# Designing a nanobody against YgiN

The target is the bacterial quinol monooxygenase YgiN: MIRVLIERQFVEGMREELERVVREVIQEAVRAPGYLSGEILRDVEDNNHFVVISNWRSLEHWDAWYASDARRRVMACVEPMLQEPEHITVAEPV

The starting nanobody, numbered sequentially, is: QVQLVESGGGLVQPGRSLRLSCAASGYILSGYVRAWYRQAPGKQRELVASITDYGHTIYADSVKGRFTISRDNGKNTVYLQMNSLKPEDTAVYYCNVNKNKYWGQGTQVTVSS

Predicted structure:
């Protein structure tokens, strides 16, 4: 079991599109083989800083999702709204 | 190499419309997001709208419902239809392909009485 943390810093002035696009990314990830669960969190001190947590059956399932055309299509909508590249941490339970 | 040339800017009265065009020279940039940005004097450049190769669009809150981004795959051209223009829309508008890579020279849009 693998846990993935993604931090995203978004530009201001895109609130409605962010809410919509973030949901679309999750809807696509839920269909990916090996997806187990996840949640989207917003930094209480910065409305444009998001943390996404997802759990995957294995590293191979995460790698397959990360490289997928489905992910590429939804992430193309996200990337213009990022202030900086997203930060991804792939971790396992200790 | 890709070069981007914007056109369609100008001076218009509030409430009027303009259509910006961005023609790309060179090979079609498959898979890259195409976008319009704008920069008013003394402000940071901001995203206005973007469109993917799959037709998915996003819009800044300040323009949603008034502006429409579209593309003509056969002409390698991206458009920005700007309706109900406001003085706040006054800026230089830039065409972009791949956020950090290809930019046009910009076209001035001025909305003034």
């Amino acid at each position: 079991m693998i846990r993935v943390l993604i931090e995203r810093q978004f530009v201001e002035g895109m609130r409605e599109e962010l809410e919509r696009v973030v949901r679309e990314v999750i809807q696509e990830a839920v269909r990916a083989p090996g997806y187990l669960s996840g949640e989207i969190l917003r930094d209480v001190e910065d409305n444009n800083h998001f943390v996404v947590i997802s759990n995957w059956r294995s590293l191979e399932h995460w790698d397959a999702w990360y490289a997928s055309d489905a992910r590429r299509r939804v992430m193309a909508c996200v990337e213009p709204m990022l202030q900086e590249p997203e930060h991804i941490t792939v971790a396992e339970p200790v | 190499q890709v070069q981007l040339v914007e056109s369609g800017g100008g001076l218009v009265q509030p409430g009027r419309s303009l259509r910006l065009s961005c023609a790309a020279s060179g090979y079609i940039l498959s898979g890259y997001v195409r976008a319009w940005y704008r920069q008013a004097p003394g402000k940071q450049r901001e995203l206005v709208a973007s469109i993917t190769d799959y037709g998915h669009t996003i819009y800044a809150d300040s323009v949603k419902g008034r502006f429409t981004i579209s593309r003509d795959n056969g002409k390698n051209t991206v458009y920005l239809q700007m309706n109900s223009l406001k003085p706040e829309d006054t800026a230089v508008y830039y065409c972009n392909v791949n956020k950090n890579k290809y930019w046009g020279q910009g076209t001035q849009v001025t909305v003034s009485s």

All structures and binding effects here are predictions, not measurements.

## Trial 1: K99F

Q: Does K99F make a better or worse predicted binder?

A: A far worse one. In CDR3, Lys99 hydrogen-bonds to the backbone of target Leu82. Phenylalanine's ring cannot donate that bond, which may be why no reliable complex emerges.

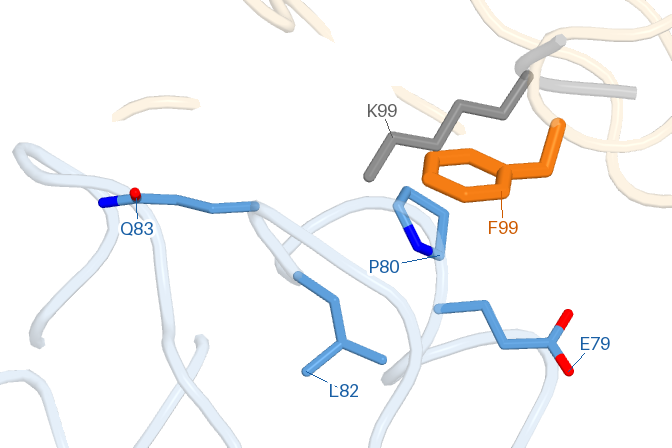
K99F beside target Glu79, Pro80, Leu82 and Gln83, with the old side chain gray, the new orange and target residues blue. Each close-up shows one of several predicted models, with close polar atoms joined by dashes; a bond that most other predictions lack is treated as absent in the text.

## Trial 2: H56I

Q: True or false: relative to the incumbent, the best design so far, H56I favors predicted binding.

A: False; it disfavors binding. His56 in CDR2 hydrogen-bonds to target Arg20 and rests against Cys77. Isoleucine offers no polar group, and its placement is uncertain.

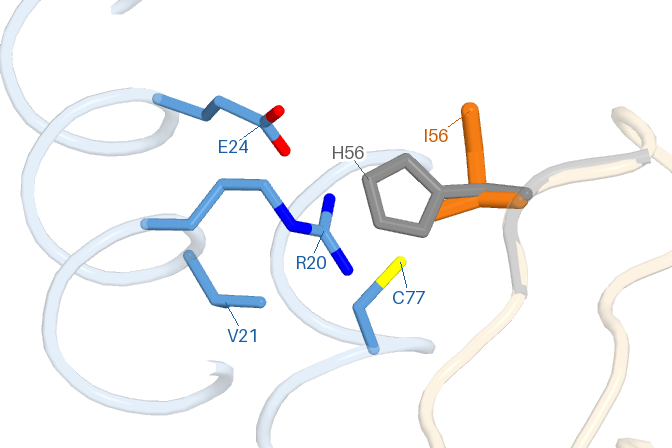
H56I, overlaid on the earlier pose, near target Arg20 and Cys77.

## Trial 3: I58V and Y59D

Q: True or false: I58V with Y59D changes predicted binding very little.

A: False; it deteriorates. In CDR2, Ile58 contacts target Glu17, Pro80 and Met81, while Tyr59's backbone bonds to Glu17. Valine might lose packing, or aspartate repel Glu17, but the unresolved pose cannot separate these possibilities.

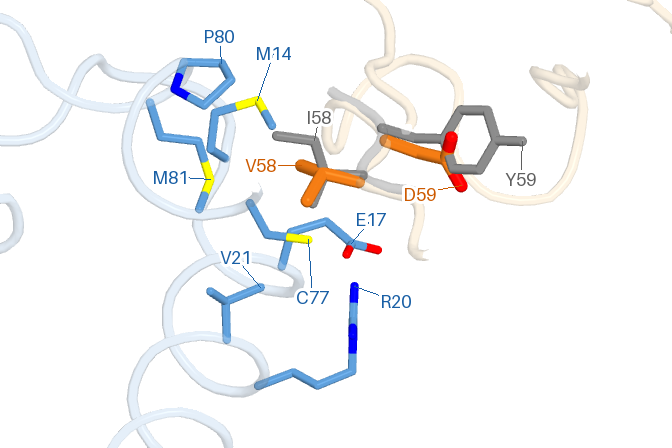
I58V and Y59D near target Glu17, Pro80 and Met81.

## Trial 4: T57N

Q: Which is predicted to bind more tightly, T57N or the incumbent?

A: Neither; they look equivalent. Threonine and asparagine both bond to target Arg20 through their backbone, so the side chain probably matters little. Thr57 stays.

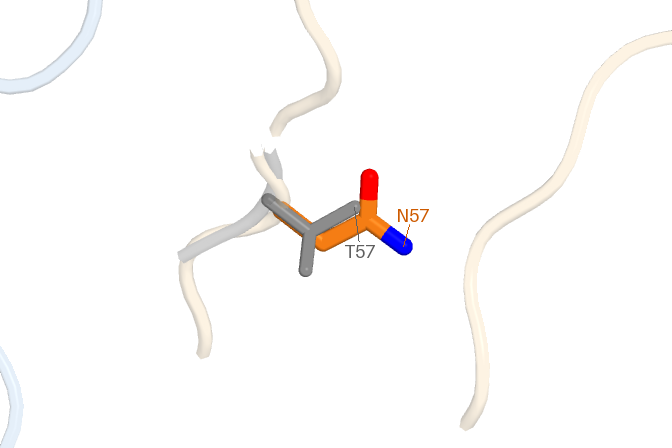
T57N, with no target residue close enough to draw.

## Trial 5: T52I

Q: Does T52I leave predicted binding better or worse?

A: Far worse. Thr52 in CDR2 lies against target Ala76. The bulkier isoleucine yields no dependable pose, perhaps because space against this helix is tight.

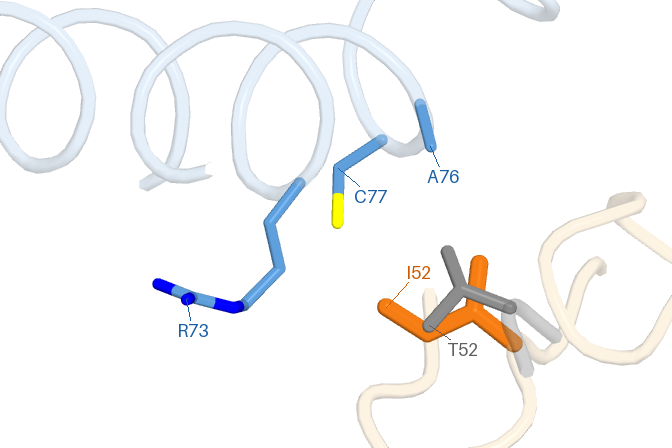
T52I near target Arg73, Ala76 and Cys77.

## Trial 6: Y59W

Q: Does Y59W make a better or worse predicted binder?

A: A worse one, with uncertain docking. Tyr59 bonds to target Glu17 through its backbone, which tryptophan shares, so the contacts do not explain the loss.

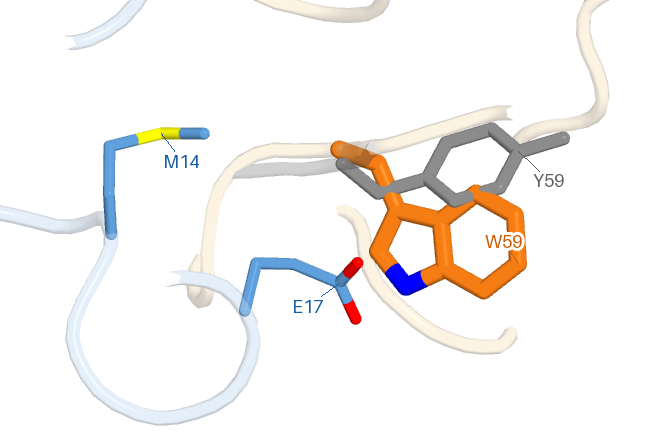
Y59W near target Met14 and Glu17.

## Trial 7: V33I

Q: True or false: V33I favors predicted binding.

A: False; it disfavors binding. Val33 in CDR1 nestles against target Ala76 and Pro80. Isoleucine's extra carbon may crowd them, though the model settles on no clear arrangement.

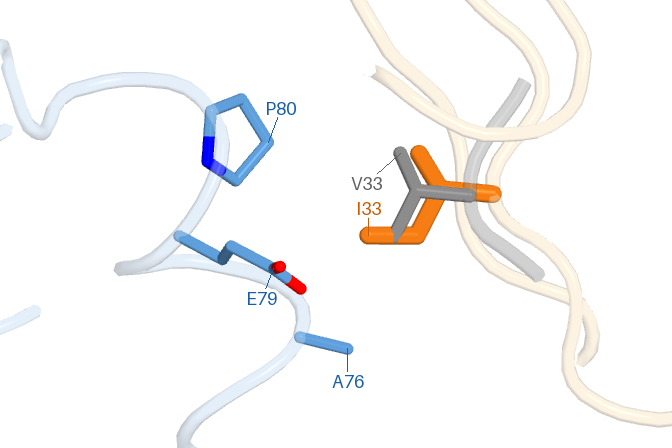
V33I near target Ala76 and Pro80.

## Trial 8: S50R and Y59A

Q: True or false: S50R with Y59A changes predicted binding very little.

A: False; it deteriorates sharply, leaving no trustworthy pose. Ser50 in CDR2 touches target Pro80, a nonpolar surface that may reject a charge. However, Tyr59, whose backbone bonds to target Glu17, also loses its ring, so the cause is unclear.

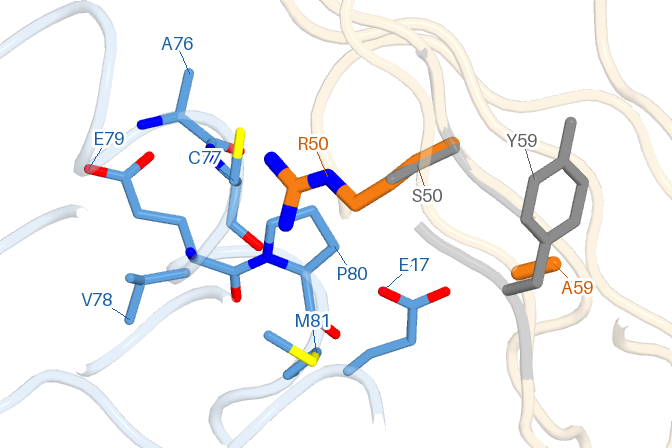
S50R and Y59A, overlaid on the earlier pose, near target Glu17, Pro80 and Met81.

## Trial 9: V33D

Q: Which is predicted to bind more tightly, V33D or the incumbent?

A: The incumbent, by far; the variant cannot be placed reliably. Aspartate would put a charge against target Ala76 and Pro80. Together with V33I, this suggests a site for something small and nonpolar.

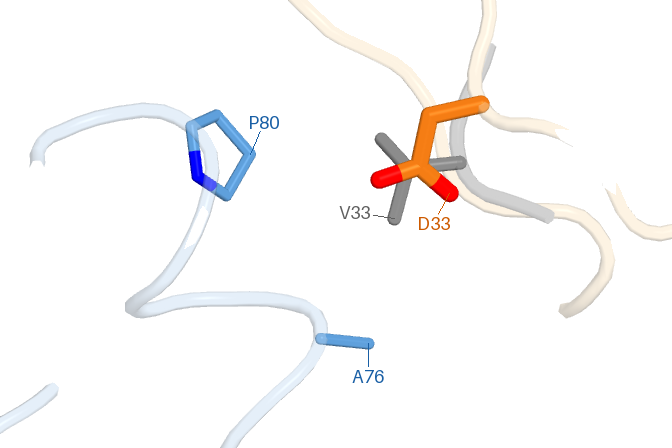
V33D near target Ala76 and Pro80.

## Trial 10: N98V

Q: Does N98V leave predicted binding better or worse?

A: Better. Asn98 in CDR3 has no lasting target contact, whereas valine meets the ring of target Pro80. That hydrophobic contact apparently outweighs losing the bond from binder Lys99 to target Leu82. This variant becomes the incumbent.

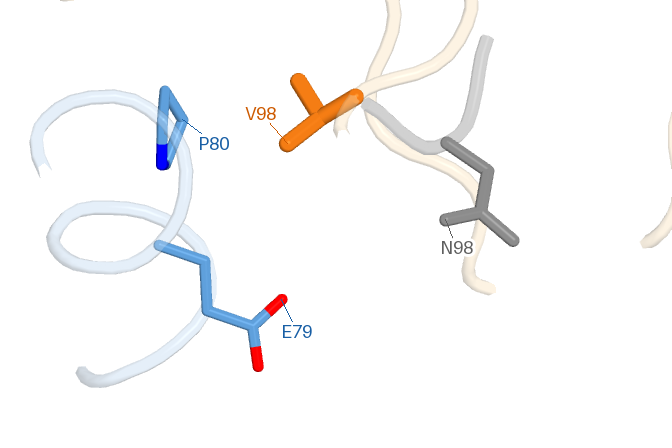
N98V near target Glu79 and Pro80.

## Trial 11: S50F and Y59K

Q: Do S50F and Y59K together make a better or worse predicted binder?

A: A better one. Ser50 reaches only target Pro80, but phenylalanine spreads across Cys77, Pro80 and Met81. Lys59 merely grazes target Met14 and Glu17, where Tyr59 had its backbone bond. Nearby, binder Thr52 and Tyr54 gain packing, while Leu47 and Ile58 lose some and Thr57 loses its bond. Covering the hydrophobic patch is a plausible explanation, though neither mutation is tested alone. Both carry forward.

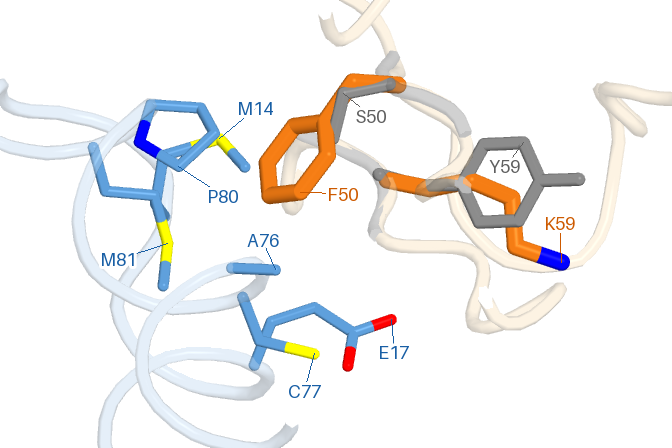
S50F and Y59K near target Met14, Glu17, Cys77, Pro80 and Met81.

## Trial 12: H56Y

Q: True or false: H56Y favors predicted binding.

A: False; binding is about the same. His56 now touches only target Cys77. Tyrosine keeps that contact and hydrogen-bonds to Arg20 and Glu24. Elsewhere, gains come with lost packing at binder Thr52 and Tyr54, so the effects may cancel. His56 stays.

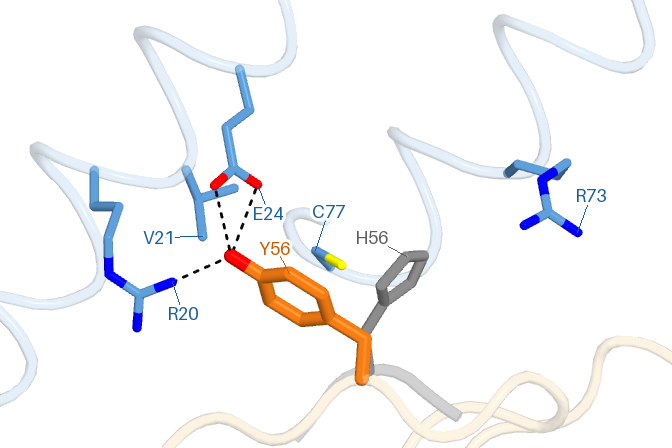
H56Y near target Arg20, Glu24 and Cys77.

## Trial 13: F50I

Q: True or false: F50I changes predicted binding very little.

A: False; it deteriorates greatly. Isoleucine keeps target Pro80 but loses Cys77 and Met81, although binder Ile58 picks them up. Hydrophobicity alone seems insufficient without the broad ring.

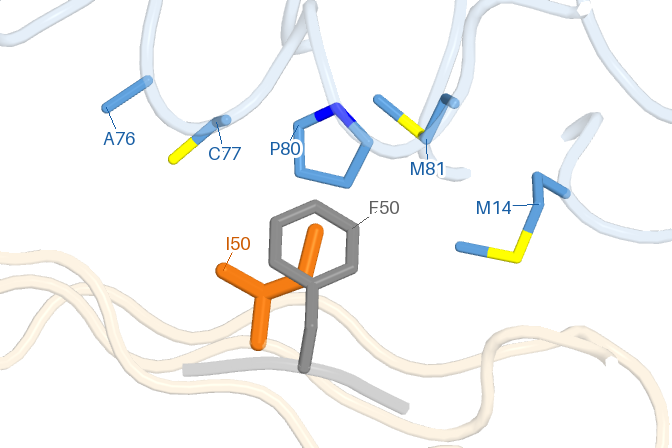
F50I near target Cys77, Pro80 and Met81.

## Trial 14: F50H and Y54F

Q: Which is predicted to bind more tightly, F50H with Y54F or the incumbent?

A: The incumbent, by a wide margin. The smaller, more polar His50 retains only target Pro80, and binder Val98 loses its hold there. In CDR2, Phe54 touches target Arg72 and Arg73, where tyrosine touches Arg73 and Ala76. Poorer coverage of the patch fits the previous trial, but either mutation could contribute.

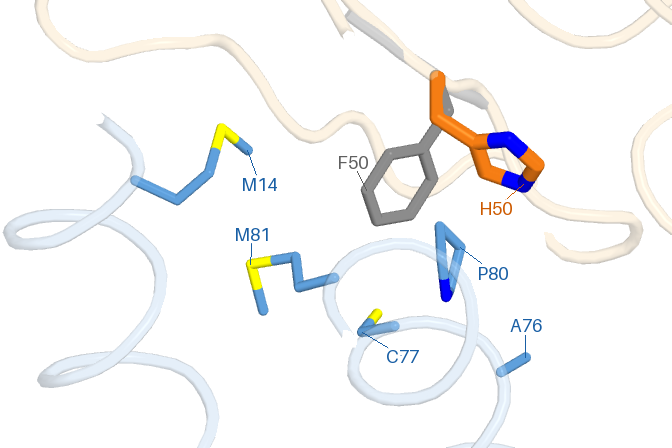
F50H near target Cys77, Pro80 and Met81.

## Trial 15: H56D

Q: Does H56D leave predicted binding better or worse?

A: Better. Aspartate keeps histidine's contact with target Cys77 and adds a salt bridge to Arg73, while binder Ile58 also reaches Cys77. The charge pairing probably helps, and Asp56 joins the incumbent.

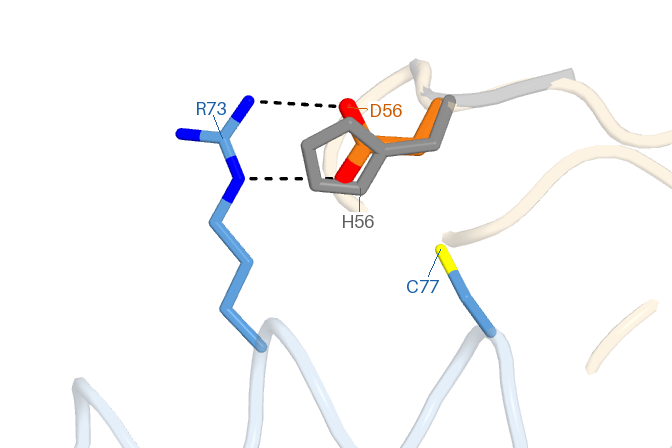
H56D near target Arg73 and Cys77.

## Trial 16: F50E

Q: Does F50E make a better or worse predicted binder?

A: A far worse one, with no convincing complex. Glutamate removes the ring covering target Cys77, Pro80 and Met81, and would presumably bury an unpaired charge there.

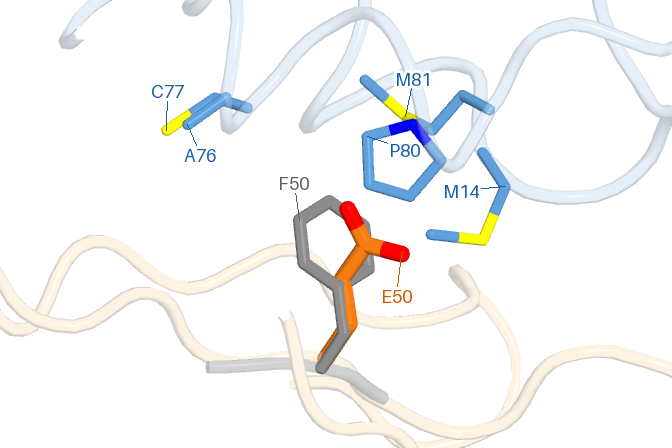
F50E, overlaid on the earlier pose, near target Cys77, Pro80 and Met81.

## Trial 17: R34M and D56R

Q: True or false: R34M with D56R favors predicted binding.

A: True. Arg56 still touches target Cys77 but swaps aspartate's salt bridge with Arg73 for one with Glu24. Opposite charges can apparently both suit this position because either finds a partner. Binder Asp53 now pairs with target Arg72, Tyr54 bonds to the backbone of target Arg73, and Leu47 reaches target Met81. Binder Thr52 and Tyr54 lose some packing, and Lys59 loses a backbone bond to target Glu17.

Neither arginine nor methionine at CDR1 position 34 steadily contacts the target, but an indirect effect is possible. The credit belongs to the pair, and both are kept.

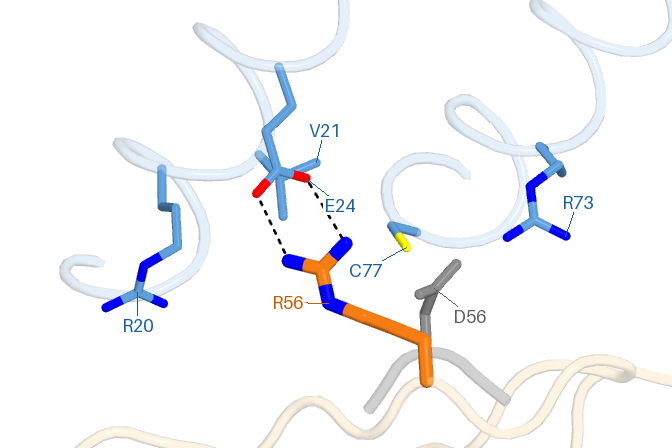
D56R near target Glu24, Arg73 and Cys77.

## Trial 18: T52P and Y54I

Q: True or false: T52P with Y54I changes predicted binding very little.

A: False; it deteriorates severely. Pro52 gives up threonine's contact with target Ala76 and only brushes Cys77. Ile54 loses tyrosine's packing and hydrogen bond with target Arg73. Binder Asp53 loses its salt bridge, and Arg56 leaves target Cys77, pairing with Glu17 close to the like-charged Arg20. The loop appears disturbed, perhaps by either mutation, and neither is kept.

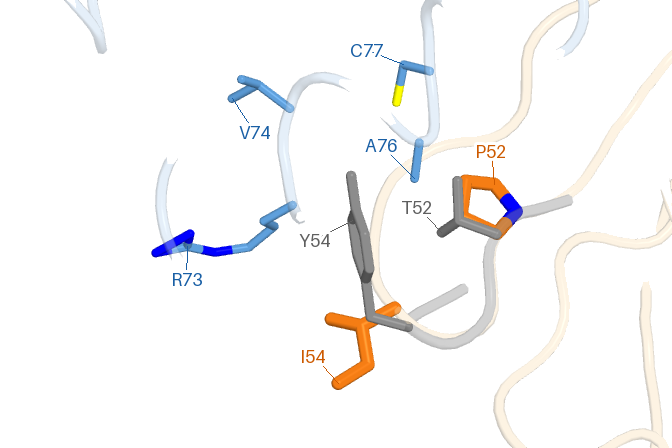
T52P and Y54I near target Arg73, Ala76 and Cys77.

## The final design

The best design comes from trial 17. It carries R34M, S50F, H56R, Y59K and N98V, has a confidently modelled interface, and is predicted to bind far better than the start.

Its sequence is: QVQLVESGGGLVQPGRSLRLSCAASGYILSGYVMAWYRQAPGKQRELVAFITDYGRTIKADSVKGRFTISRDNGKNTVYLQMNSLKPEDTAVYYCNVVKNKYWGQGTQVTVSS

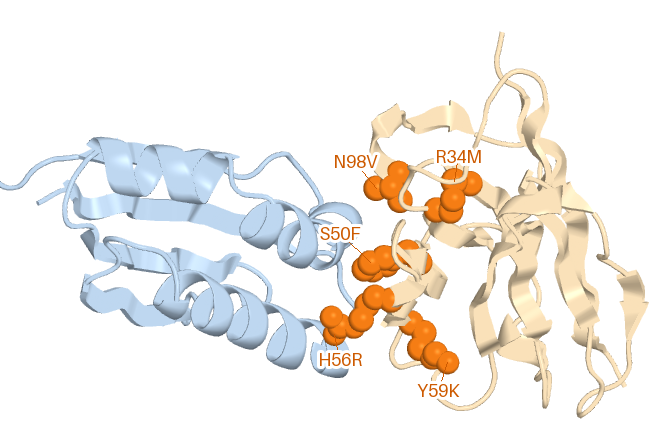
The final complex, with the target pale blue, the binder pale orange and mutated side chains as orange spheres.

## What this target wants

The predictions favor hydrophobic cover over the target's helical patch of Cys77, Pro80 and Met81. Phenylalanine at binder position 50 is central, supported by Val98, Ile58 and framework Leu47.

Around this patch, they favor charges with partners. Binder position 56 can use aspartate toward target Arg73 or arginine toward Glu24. In the final model, binder Asp53, Lys64 and Lys99 pair with target Arg72, Glu16 and Glu79, respectively. Binder Tyr54 holds target Arg73, and framework Asp61 hydrogen-bonds to the target backbone around Gly13 to Glu16.

The predictions favor keeping binder Val33 and Thr52 small. They argue against charge at 33 or 50, giving up the Phe50 ring, replacing Thr52 and Tyr54 together with proline and isoleucine, and nonpolar replacements such as Ile56 or Phe99 where polar partners are within reach.